The target is an Ivy family inhibitor of c-type lysozyme from Janthinobacterium. Its binding site combines a largely hydrophobic patch of strands and loops with short helical stretches and several charged side chains.

Target sequence: MRRTLKLIVLLTLGAAATAPAAAKKTLIEKALACATPTACPYFPAMYRGERDFRLAFEAAIGQAGIARPSWVPNGVAAPVEPIRVDGTTQLFTSVCEPHNCGEHRFMLLYDVATKRMSGLYISPVEGGKAKKRYFGDPGPAQRDVLKKDERD

Starting binder, a nanobody (VHH): QVQLQESGGGLVQAGGSLRLSCAASGNIFLLIGMGWYRQAPGKEREFVASIRKTGRTFYADSVKGRFTISRDNAKNTVYLQMNSLKPEDTAVYYCAVELPDYDKPGSAYIYWGQGTQVTVSS

Predicted complex (target, then binder):
């Protein structure tokens, strides 16, 4: 799209675009502060509503050579919750293939400060055990968090 | 399906302790959390304590400082250590496992155990 058209739309002072109420929290802020599951955003909303989160996910799987499954972002998903990992606060969540969560799922950690994602991807293999792949260079503490679901 | 095996209830004198256990098995992928609710005769079921997959814990105000929830991830088992028990703690205690609702994305469903009786005599 031409630069002038985007600038005119952004500069037309649509009140909804320029100065919403100062108390409105981003989905990242809601996830960091959530105290109950109903207060935490889930993976689909976070993926759609937070560009940095979405781009971190896409960059991490792209660098790992993982094709994005068709059920991302609309799979069965957990809330996005804060966790202290290796002296940092990260956001932990998961998403899986409907009706196949045991063999096809992501476990994810998003580092809010660095905007980097790491994870564990479990994918089906015909005639064998599901394949497990860490991606995004998780350290030992991150791997410990990510593998908590892999023990059926 | 999800299977829940509860244990550890019984009769105890006021000031005593009990430890409840609940083991979850079956289709528990993407587990959100495990916890305990209780229901006294003639009352609504009320939240007691929960532990998230992340390790975060939550307690009802009435049990803070007396009850401790913990989890063994390898066994998918949650424990509720109940200390300084009071007659008001008398109830059926239900294990609860929270999983994503497959039919309503972005929401959760609770699976309930059969319940175990805790009776605290004065």
């Amino acid at each position: 799209m031409r630069r002038t058209l985007k600038l005119i739309v952004l500069l037309t002072l649509g009140a909804a675009a320029t100065a919403p109420a100062a108390a409105k929290k981003t989905l990242i802020e809601k996830a960091l502060a959530c105290a109950t599951p109903t207060a935490c955003p889930y993976f689909p909303a976070m993926y759609r509503g937070e560009r940095d989160f979405r781009l971190a996910f896409e960059a991490a799987i792209g660098q790992a050579g993982i094709a994005r499954p068709s059920w991302v972002p609309n799979g069965v998903a957990a809330p996005v919750e804060p966790i202290r990992v290796d002296g940092t606060t990260q956001l932990f969540t998961s998403v899986c293939e409907p009706h196949n969560c045991g063999e096809h799922r992501f476990m994810l950690l998003y580092d809010v400060a660095t905007k980097r994602m790491s994870g564990l991807y479990i994918s089906p293999v015909e005639g064998g055990k599901a394949k497990k792949r860490y991606f995004g260079d998780p350290g030992p503490a991150q791997r410990d968090v990510l593998k908590k679901d892999e023990r059926d | 399906q999800v299977q829940l095996q509860e244990s550890g209830g019984g009769l105890v004198q006021a000031g005593g302790s009990l430890r409840l256990s609940c083991a979850a098995s079956g289709n528990i992928f993407l587990l959100i959390g495990m916890g305990w609710y209780r229901q006294a005769p003639g009352k609504e079921r009320e939240f007691v304590a929960s532990i998230r997959k992340t390790g975060r814990t939550f307690y009802a105000d009435s049990v803070k400082g007396r009850f401790t929830i913990s989890r063994d991830n390898a066994k998918n088992t949650v424990y509720l250590q109940m200390n300084s028990l009071k007659p008001e703690d008398t109830a059926v205690y239900y294990c609860a496992v929270e999983l994503p609702d497959y039919d309503k994305p972005g929401s959760a469903y609770i699976y309930w155990g059969q319940g175990t009786q805790v009776t605290v005599s004065s």

Numbering is sequential along each chain rather than by an antibody scheme. All structures and outcomes here are predicted; none is measured. Each step modifies the baseline, meaning the best design so far.

## Step 1: Gly106Ile

Binder Gly106, in CDR3, only grazes target Tyr42. The binder carrying Gly106Ile is predicted to match the baseline in binding. Isoleucine rests against target Tyr42 and Pro44, but binder Pro100 loses target Ala77, perhaps cancelling the gain. Glycine stays.

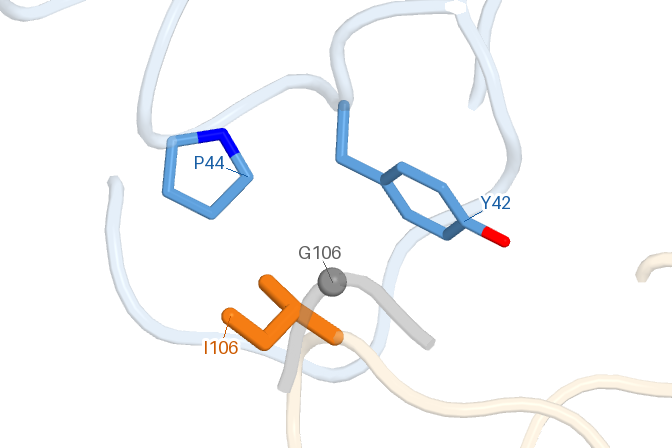
Gly106Ile beside target Tyr42 and Pro44, with the old side chain gray, the new one orange and target residues blue. Dashes in these pictures mark polar contacts in a single prediction; the text follows the consensus of the predictions, so the two can differ.

## Step 2: Leu31His

Binder Leu31, in CDR1, makes marginal contact with target Asp149. Leu31His is expected to weaken binding. The variant cannot be placed reliably, and leucine's sparse contact does not explain the loss. Leucine stays.

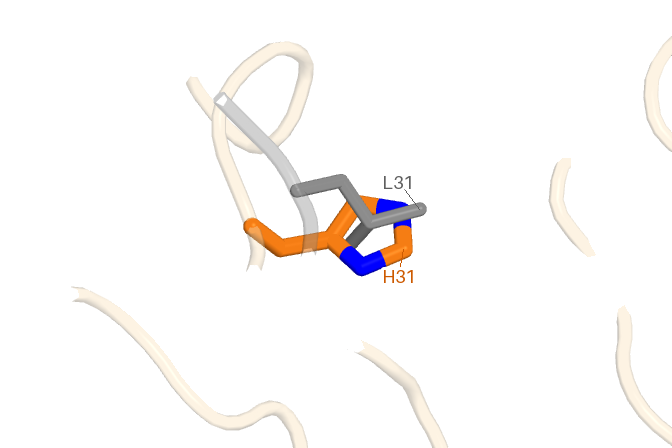
Leu31His, with no target residue near enough to draw.

## Step 3: Lys53Ser

Binder Lys53, in CDR2, lies against target Phe92 and Lys148 and forms a salt bridge with Asp149. For this binder, Lys53Ser helps predicted binding and joins the baseline. Serine only brushes Phe92 and Lys148, while binder Thr54 gains a backbone hydrogen bond to target Lys148 and loses its packing against Glu81. Removing a long, positive side chain beside the target's lysine may outweigh the lost salt bridge.

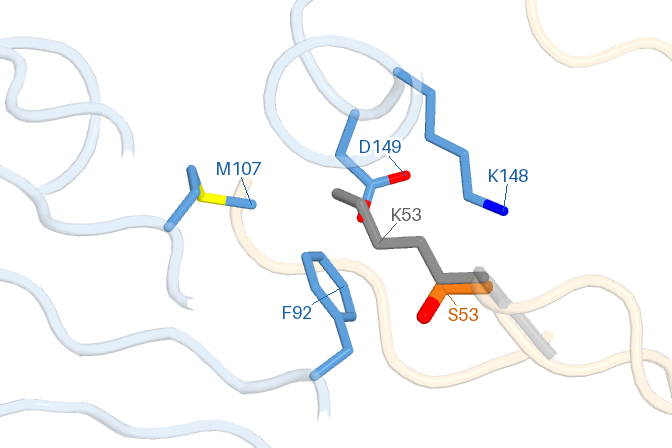
Lys53Ser with target Phe92, Met107, Lys148 and Asp149.

## Step 4: Arg56Lys

Binder Arg56, in CDR2, hydrogen-bonds to the backbone of target Cys34 and touches Pro82. The model suggests that Arg56Lys leaves affinity far lower than before. No dependable bound structure emerges. Since the charge is preserved, arginine's reach or its flat, hydrogen-bonding guanidinium group probably matters. Arginine stays.

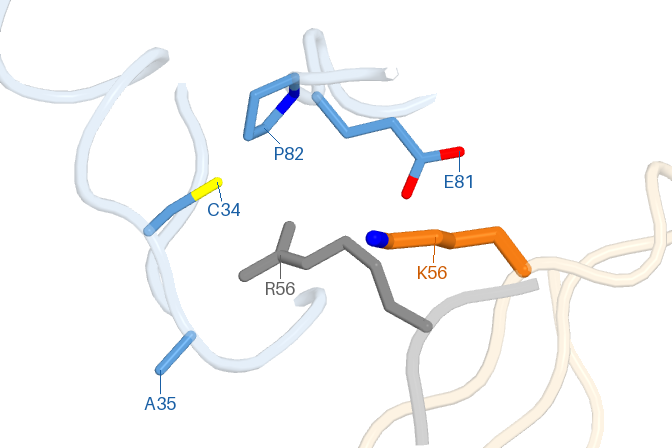
Arg56Lys with target Cys34, Ala35, Glu81 and Pro82.

## Step 5: Arg52Leu

Binder Arg52, in CDR2, contacts target Pro37 and forms a salt bridge with Glu81. Relative to the baseline, Arg52Leu is predicted to bind far worse and is dropped. Its placement is uncertain, but leucine plausibly crowds the Glu81 carboxylate without offering a polar partner.

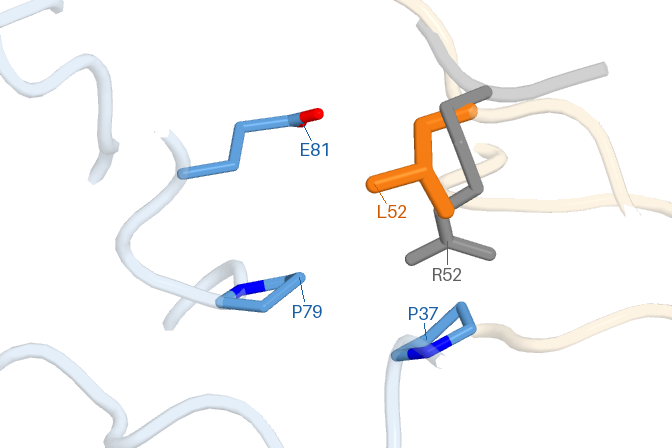
Arg52Leu with target Pro37, Pro79 and Glu81.

## Step 6: Phe29Val

Binder Phe29, in CDR1, sits against target Cys101 and Gly102. In predicted binding, the Phe29Val mutant looks like a wash. Valine keeps only Cys101; binder Thr54 loses its bond to target Lys148, and binder Tyr102 loses Cys101. These contacts may contribute little here. Phenylalanine stays.

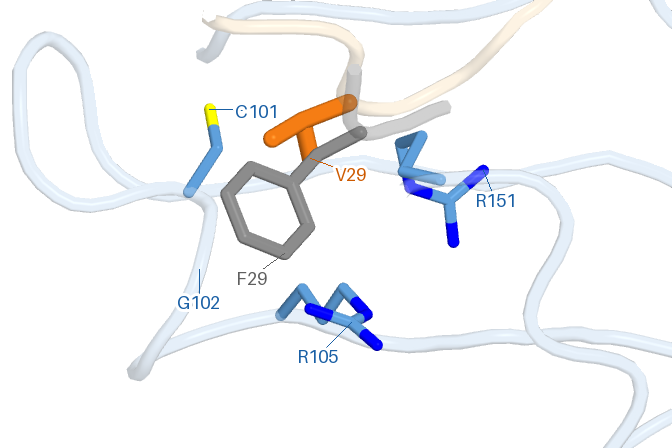
Phe29Val with target Cys101, Gly102, Arg105 and Arg151.

## Step 7: Ile32Pro

Binder Ile32, in CDR1, leans on target Pro79. The binder carrying Ile32Pro is predicted to underperform the baseline. Its bound geometry is unresolved, though proline, which restricts the backbone and lacks an amide hydrogen, could distort the loop. Isoleucine stays.

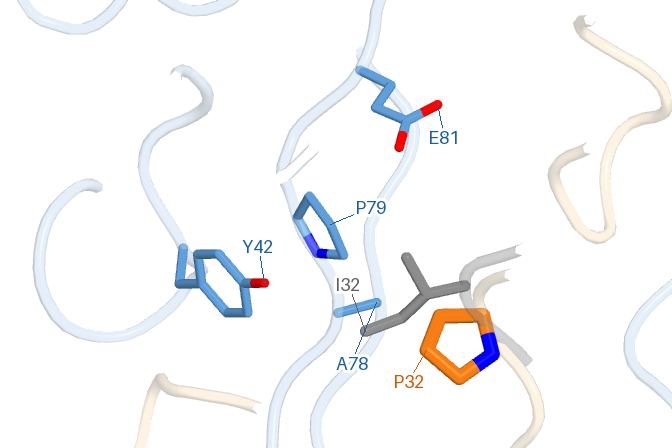
Ile32Pro with target Tyr42, Ala78, Pro79 and Glu81.

## Step 8: Arg52Glu

This substitution reverses the charge of binder Arg52, beside target Pro37 and Glu81. Arg52Glu is expected to weaken binding greatly and is discarded. No trustworthy contacts can be assigned, but repulsion between the new carboxylate and Glu81 is a likely cause.

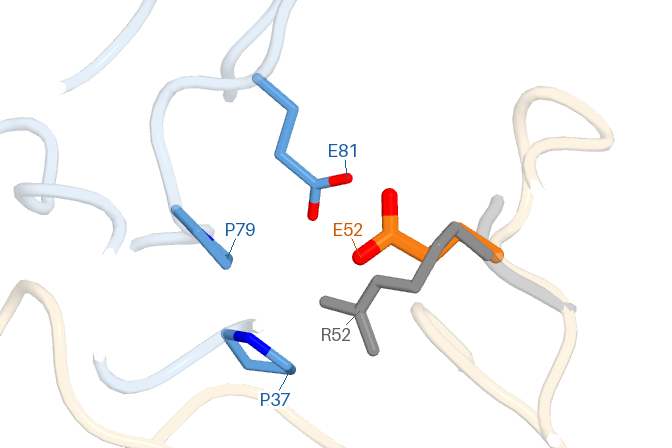
Arg52Glu laid onto the earlier design's pose, with target Pro37, Pro79 and Glu81.

## Step 9: Thr54Pro/Tyr109Lys

Binder Thr54, in CDR2, touches target Ile83 and Phe92 and bonds through its backbone to Lys148. Binder Tyr109, in CDR3, has no consistent target contact. For this binder, Thr54Pro/Tyr109Lys helps predicted binding, and both substitutions carry forward.

Proline packs against target Glu81, Ile83 and Phe92, while Lys109 finds no steady partner. Binder Ser53 gains a hydrogen bond and binder Arg71 a salt bridge to target Asp149, and binder Asn73 bonds to the target's Lys148 backbone. Binder Tyr102 loses target Cys101. Proline may stiffen CDR2 in a useful shape, but this step cannot apportion credit.

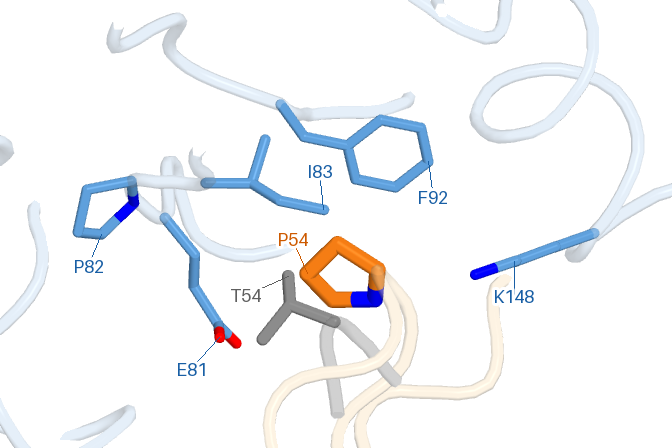
Thr54Pro with target Glu81, Pro82, Ile83, Phe92 and Lys148.

## Step 10: Leu30His

Binder Leu30, in CDR1, nestles among target Val76, Ala77, Ser94, Val95 and Cys96. The model suggests that Leu30His leaves affinity much lower. The variant has no convincing placement; a polar, flat imidazole probably suits this mostly nonpolar patch poorly. Leucine stays.

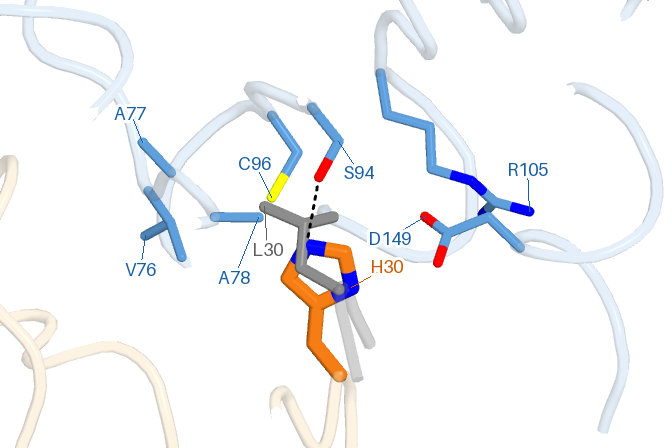
Leu30His with target Val76, Ala77, Ala78, Ser94, Cys96, Arg105 and Asp149.

## Step 11: Phe29Trp

Binder Phe29 still touches target Cys101 and Gly102. Relative to the baseline, Phe29Trp is predicted to bind better and is adopted. Tryptophan keeps those contacts and reaches target Arg105 and Arg151, while binder Asn76, in the framework, also meets Arg151. The broad indole ring may provide extra packing and cation–π attraction to the arginines.

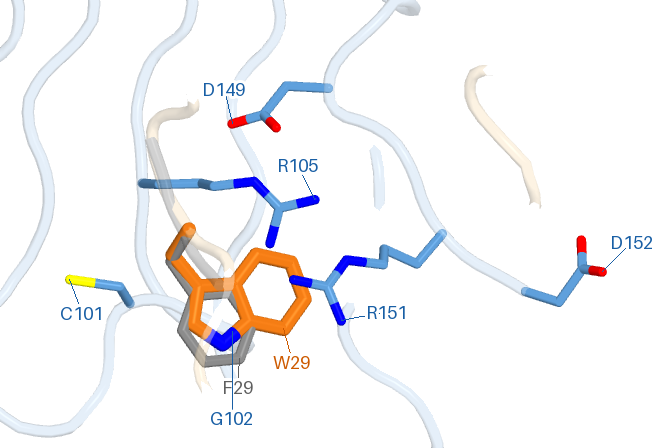
Phe29Trp with target Cys101, Gly102, Arg105, Asp149, Arg151 and Asp152.

## Step 12: Leu30Met/Pro54Ile

Binder Leu30 occupies its nonpolar patch, now also touching target Arg105. Binder Pro54 contacts target Glu81, Ile83 and Phe92, with a backbone hydrogen bond to Lys148. In the prediction, the Leu30Met/Pro54Ile mutant looks like a setback, so neither substitution is kept.

Methionine trades target Val76 and Arg105 for Cys101 and a backbone bond to Asp149, and isoleucine loses Glu81. Binder Ile32, Asn73 and Asn76 also lose contacts. Either a poorer fit at position 30 or a looser CDR2 could be responsible.

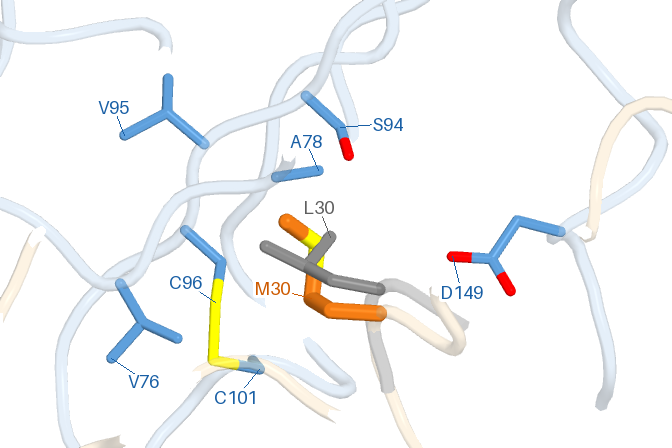
Leu30Met with target Val76, Ala78, Ser94, Val95, Cys96, Cys101 and Asp149.

## Step 13: Ile28Leu

Binder Ile28, in CDR1, scarcely reaches target Arg151. The binder carrying Ile28Leu roughly matches the baseline in computed binding. Leucine hydrogen-bonds to Arg151 through its backbone, an interaction that probably needs no particular side chain. Isoleucine stays.

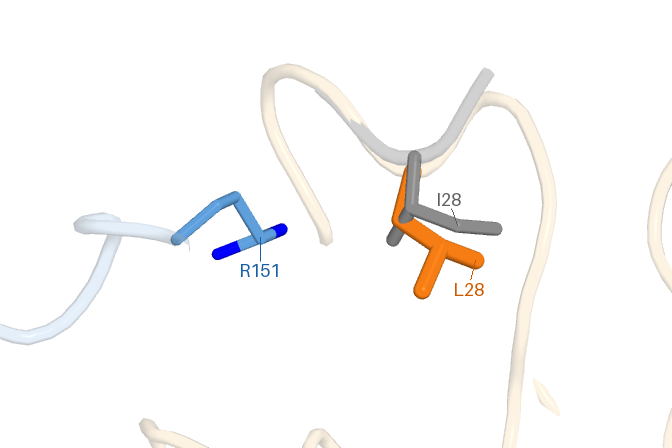
Ile28Leu with target Arg151.

## Step 14: Tyr102Ile

Binder Tyr102, in CDR3, rests on target Val76. Tyr102Ile is expected to leave binding about as is. Isoleucine makes no lasting contact, and binder Ile32, Pro54 and Asn76 lose interactions. A new backbone bond from binder Ala108 to target Tyr42 may compensate. Tyrosine stays.

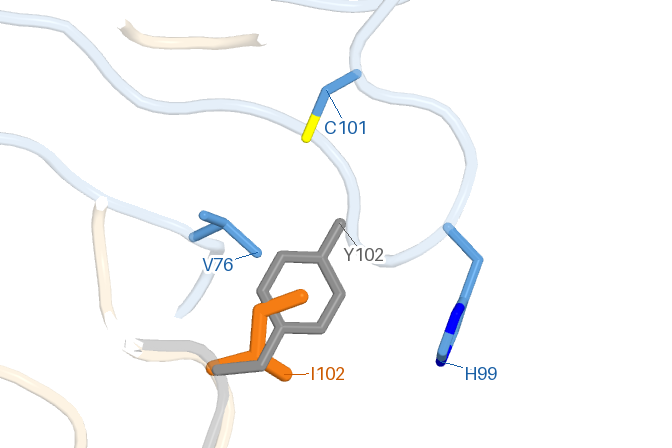
Tyr102Ile with target Val76, His99 and Cys101.

## Step 15: Arg52Ser

Binder Arg52 retains its contact with target Pro37 and its salt bridge to Glu81. For this binder, Arg52Ser helps predicted binding and enters the baseline.

Serine hydrogen-bonds to Glu81. Binder Ile32 and Glu98 now meet target Thr38, and binder Phe58 replaces Glu98 against target Pro37, though binder Arg56 loses its bond to target Cys34. Considering leucine and glutamate too, the position seems to need a hydrogen-bond donor for Glu81, and a small one may let neighboring residues settle closer.

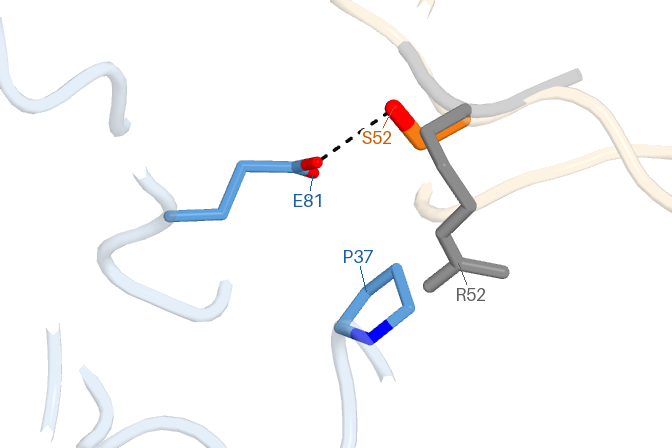
Arg52Ser with target Pro37 and Glu81.

## Step 16: Pro54Thr

This reversion replaces binder Pro54, which touches target Glu81, Ile83 and Phe92 and bonds through its backbone to Lys148. The model suggests that Pro54Thr lowers affinity, so proline stays.

Threonine keeps the packing and hydrogen-bonds to target Glu81 and the Pro82 backbone, while binder Ser53 and Arg56 also gain hydrogen bonds. However, the Lys148 bond disappears, binder Asn73 leaves Lys148, and binder Ile32 and Glu98 leave target Thr38. Loop shape may matter more than added hydrogen bonds. Because binder Lys109 is unchanged, this comparison supports a benefit from proline itself.

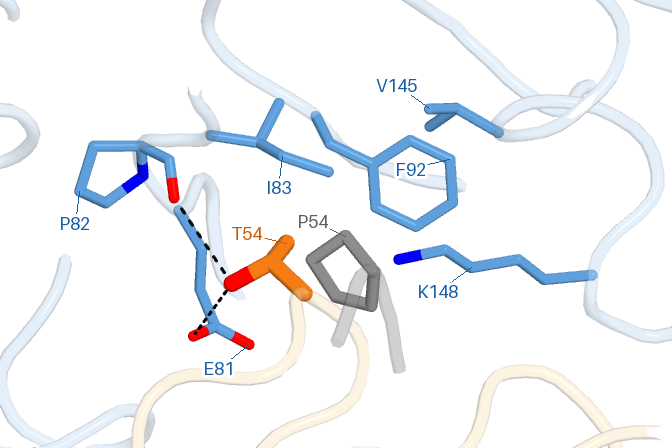
Pro54Thr with target Glu81, Pro82, Ile83, Phe92, Val145 and Lys148.

## Step 17: Ile28Tyr/Leu30Phe

Binder Ile28 bonds through its backbone to target Arg151, while binder Leu30 fills its patch and makes a backbone bond to target Asp149. Relative to the baseline, Ile28Tyr/Leu30Phe is predicted to bind far worse and is rejected.

Tyrosine keeps the bond and adds packing against Arg151. Phenylalanine touches target Ala78, Cys96 and Asp149 but abandons the rest of the patch. Despite gains in CDR2, binder Trp29 loses target Arg105 and Arg151, and binder Ile32 loses target Thr38. An oversized ring at position 30 may displace CDR1, although neither substitution is tested alone.

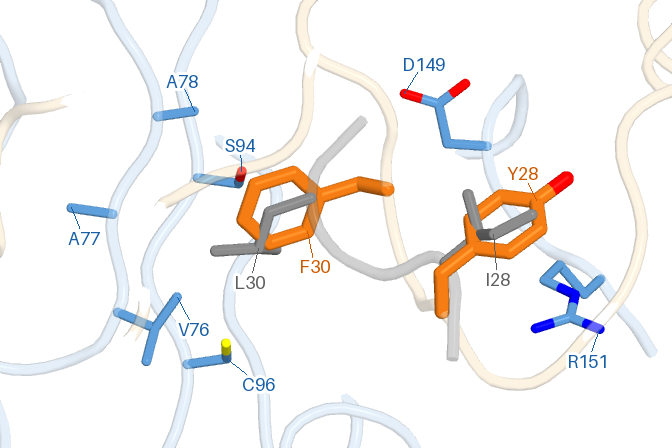
Ile28Tyr/Leu30Phe with target Val76, Ala77, Ala78, Ser94, Cys96, Asp149 and Arg151.

## What the predictions favor

The best design carries Phe29Trp/Arg52Ser/Lys53Ser/Thr54Pro/Tyr109Lys. It is predicted to bind far better than the starting nanobody, with a confidently modelled interface.

Final sequence: QVQLQESGGGLVQAGGSLRLSCAASGNIWLLIGMGWYRQAPGKEREFVASISSPGRTFYADSVKGRFTISRDNAKNTVYLQMNSLKPEDTAVYYCAVELPDYDKPGSAKIYWGQGTQVTVSS

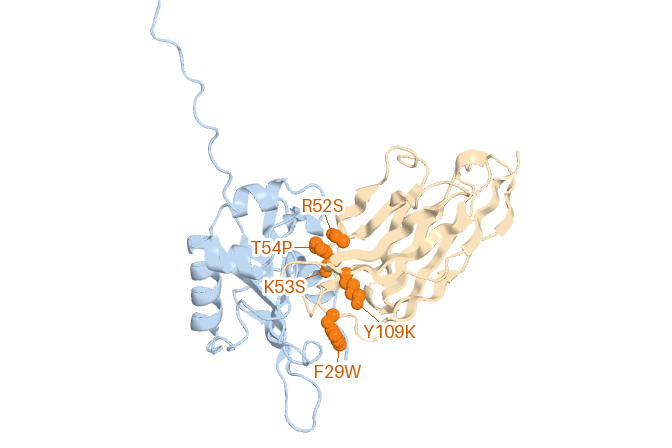
The final complex, with the target pale blue, the binder pale orange and side chains that differ from the start as orange spheres.

In CDR1, the predictions favor leucine at binder position 30 for the patch around target Val76 and Cys96, tryptophan at 29 to reach the target's arginines, and retention of binder Leu31 and Ile32. In CDR2, they favor a small hydrogen-bond donor at 52 facing target Glu81, serine over lysine at 53, proline at 54 against target Ile83 and Phe92, and arginine at 56, which ends up forming a salt bridge with target Glu81. The single substitutions at binder positions 28, 102 and 106 make little predicted difference, and the contribution of binder Lys109 remains unknown.

The predictions argue against leucine or glutamate at binder position 52, lysine at 56, histidine at 30 or 31, and proline at 32. Methionine or phenylalanine at 30 and isoleucine at 54 are also suspect, though that evidence comes only from paired substitutions.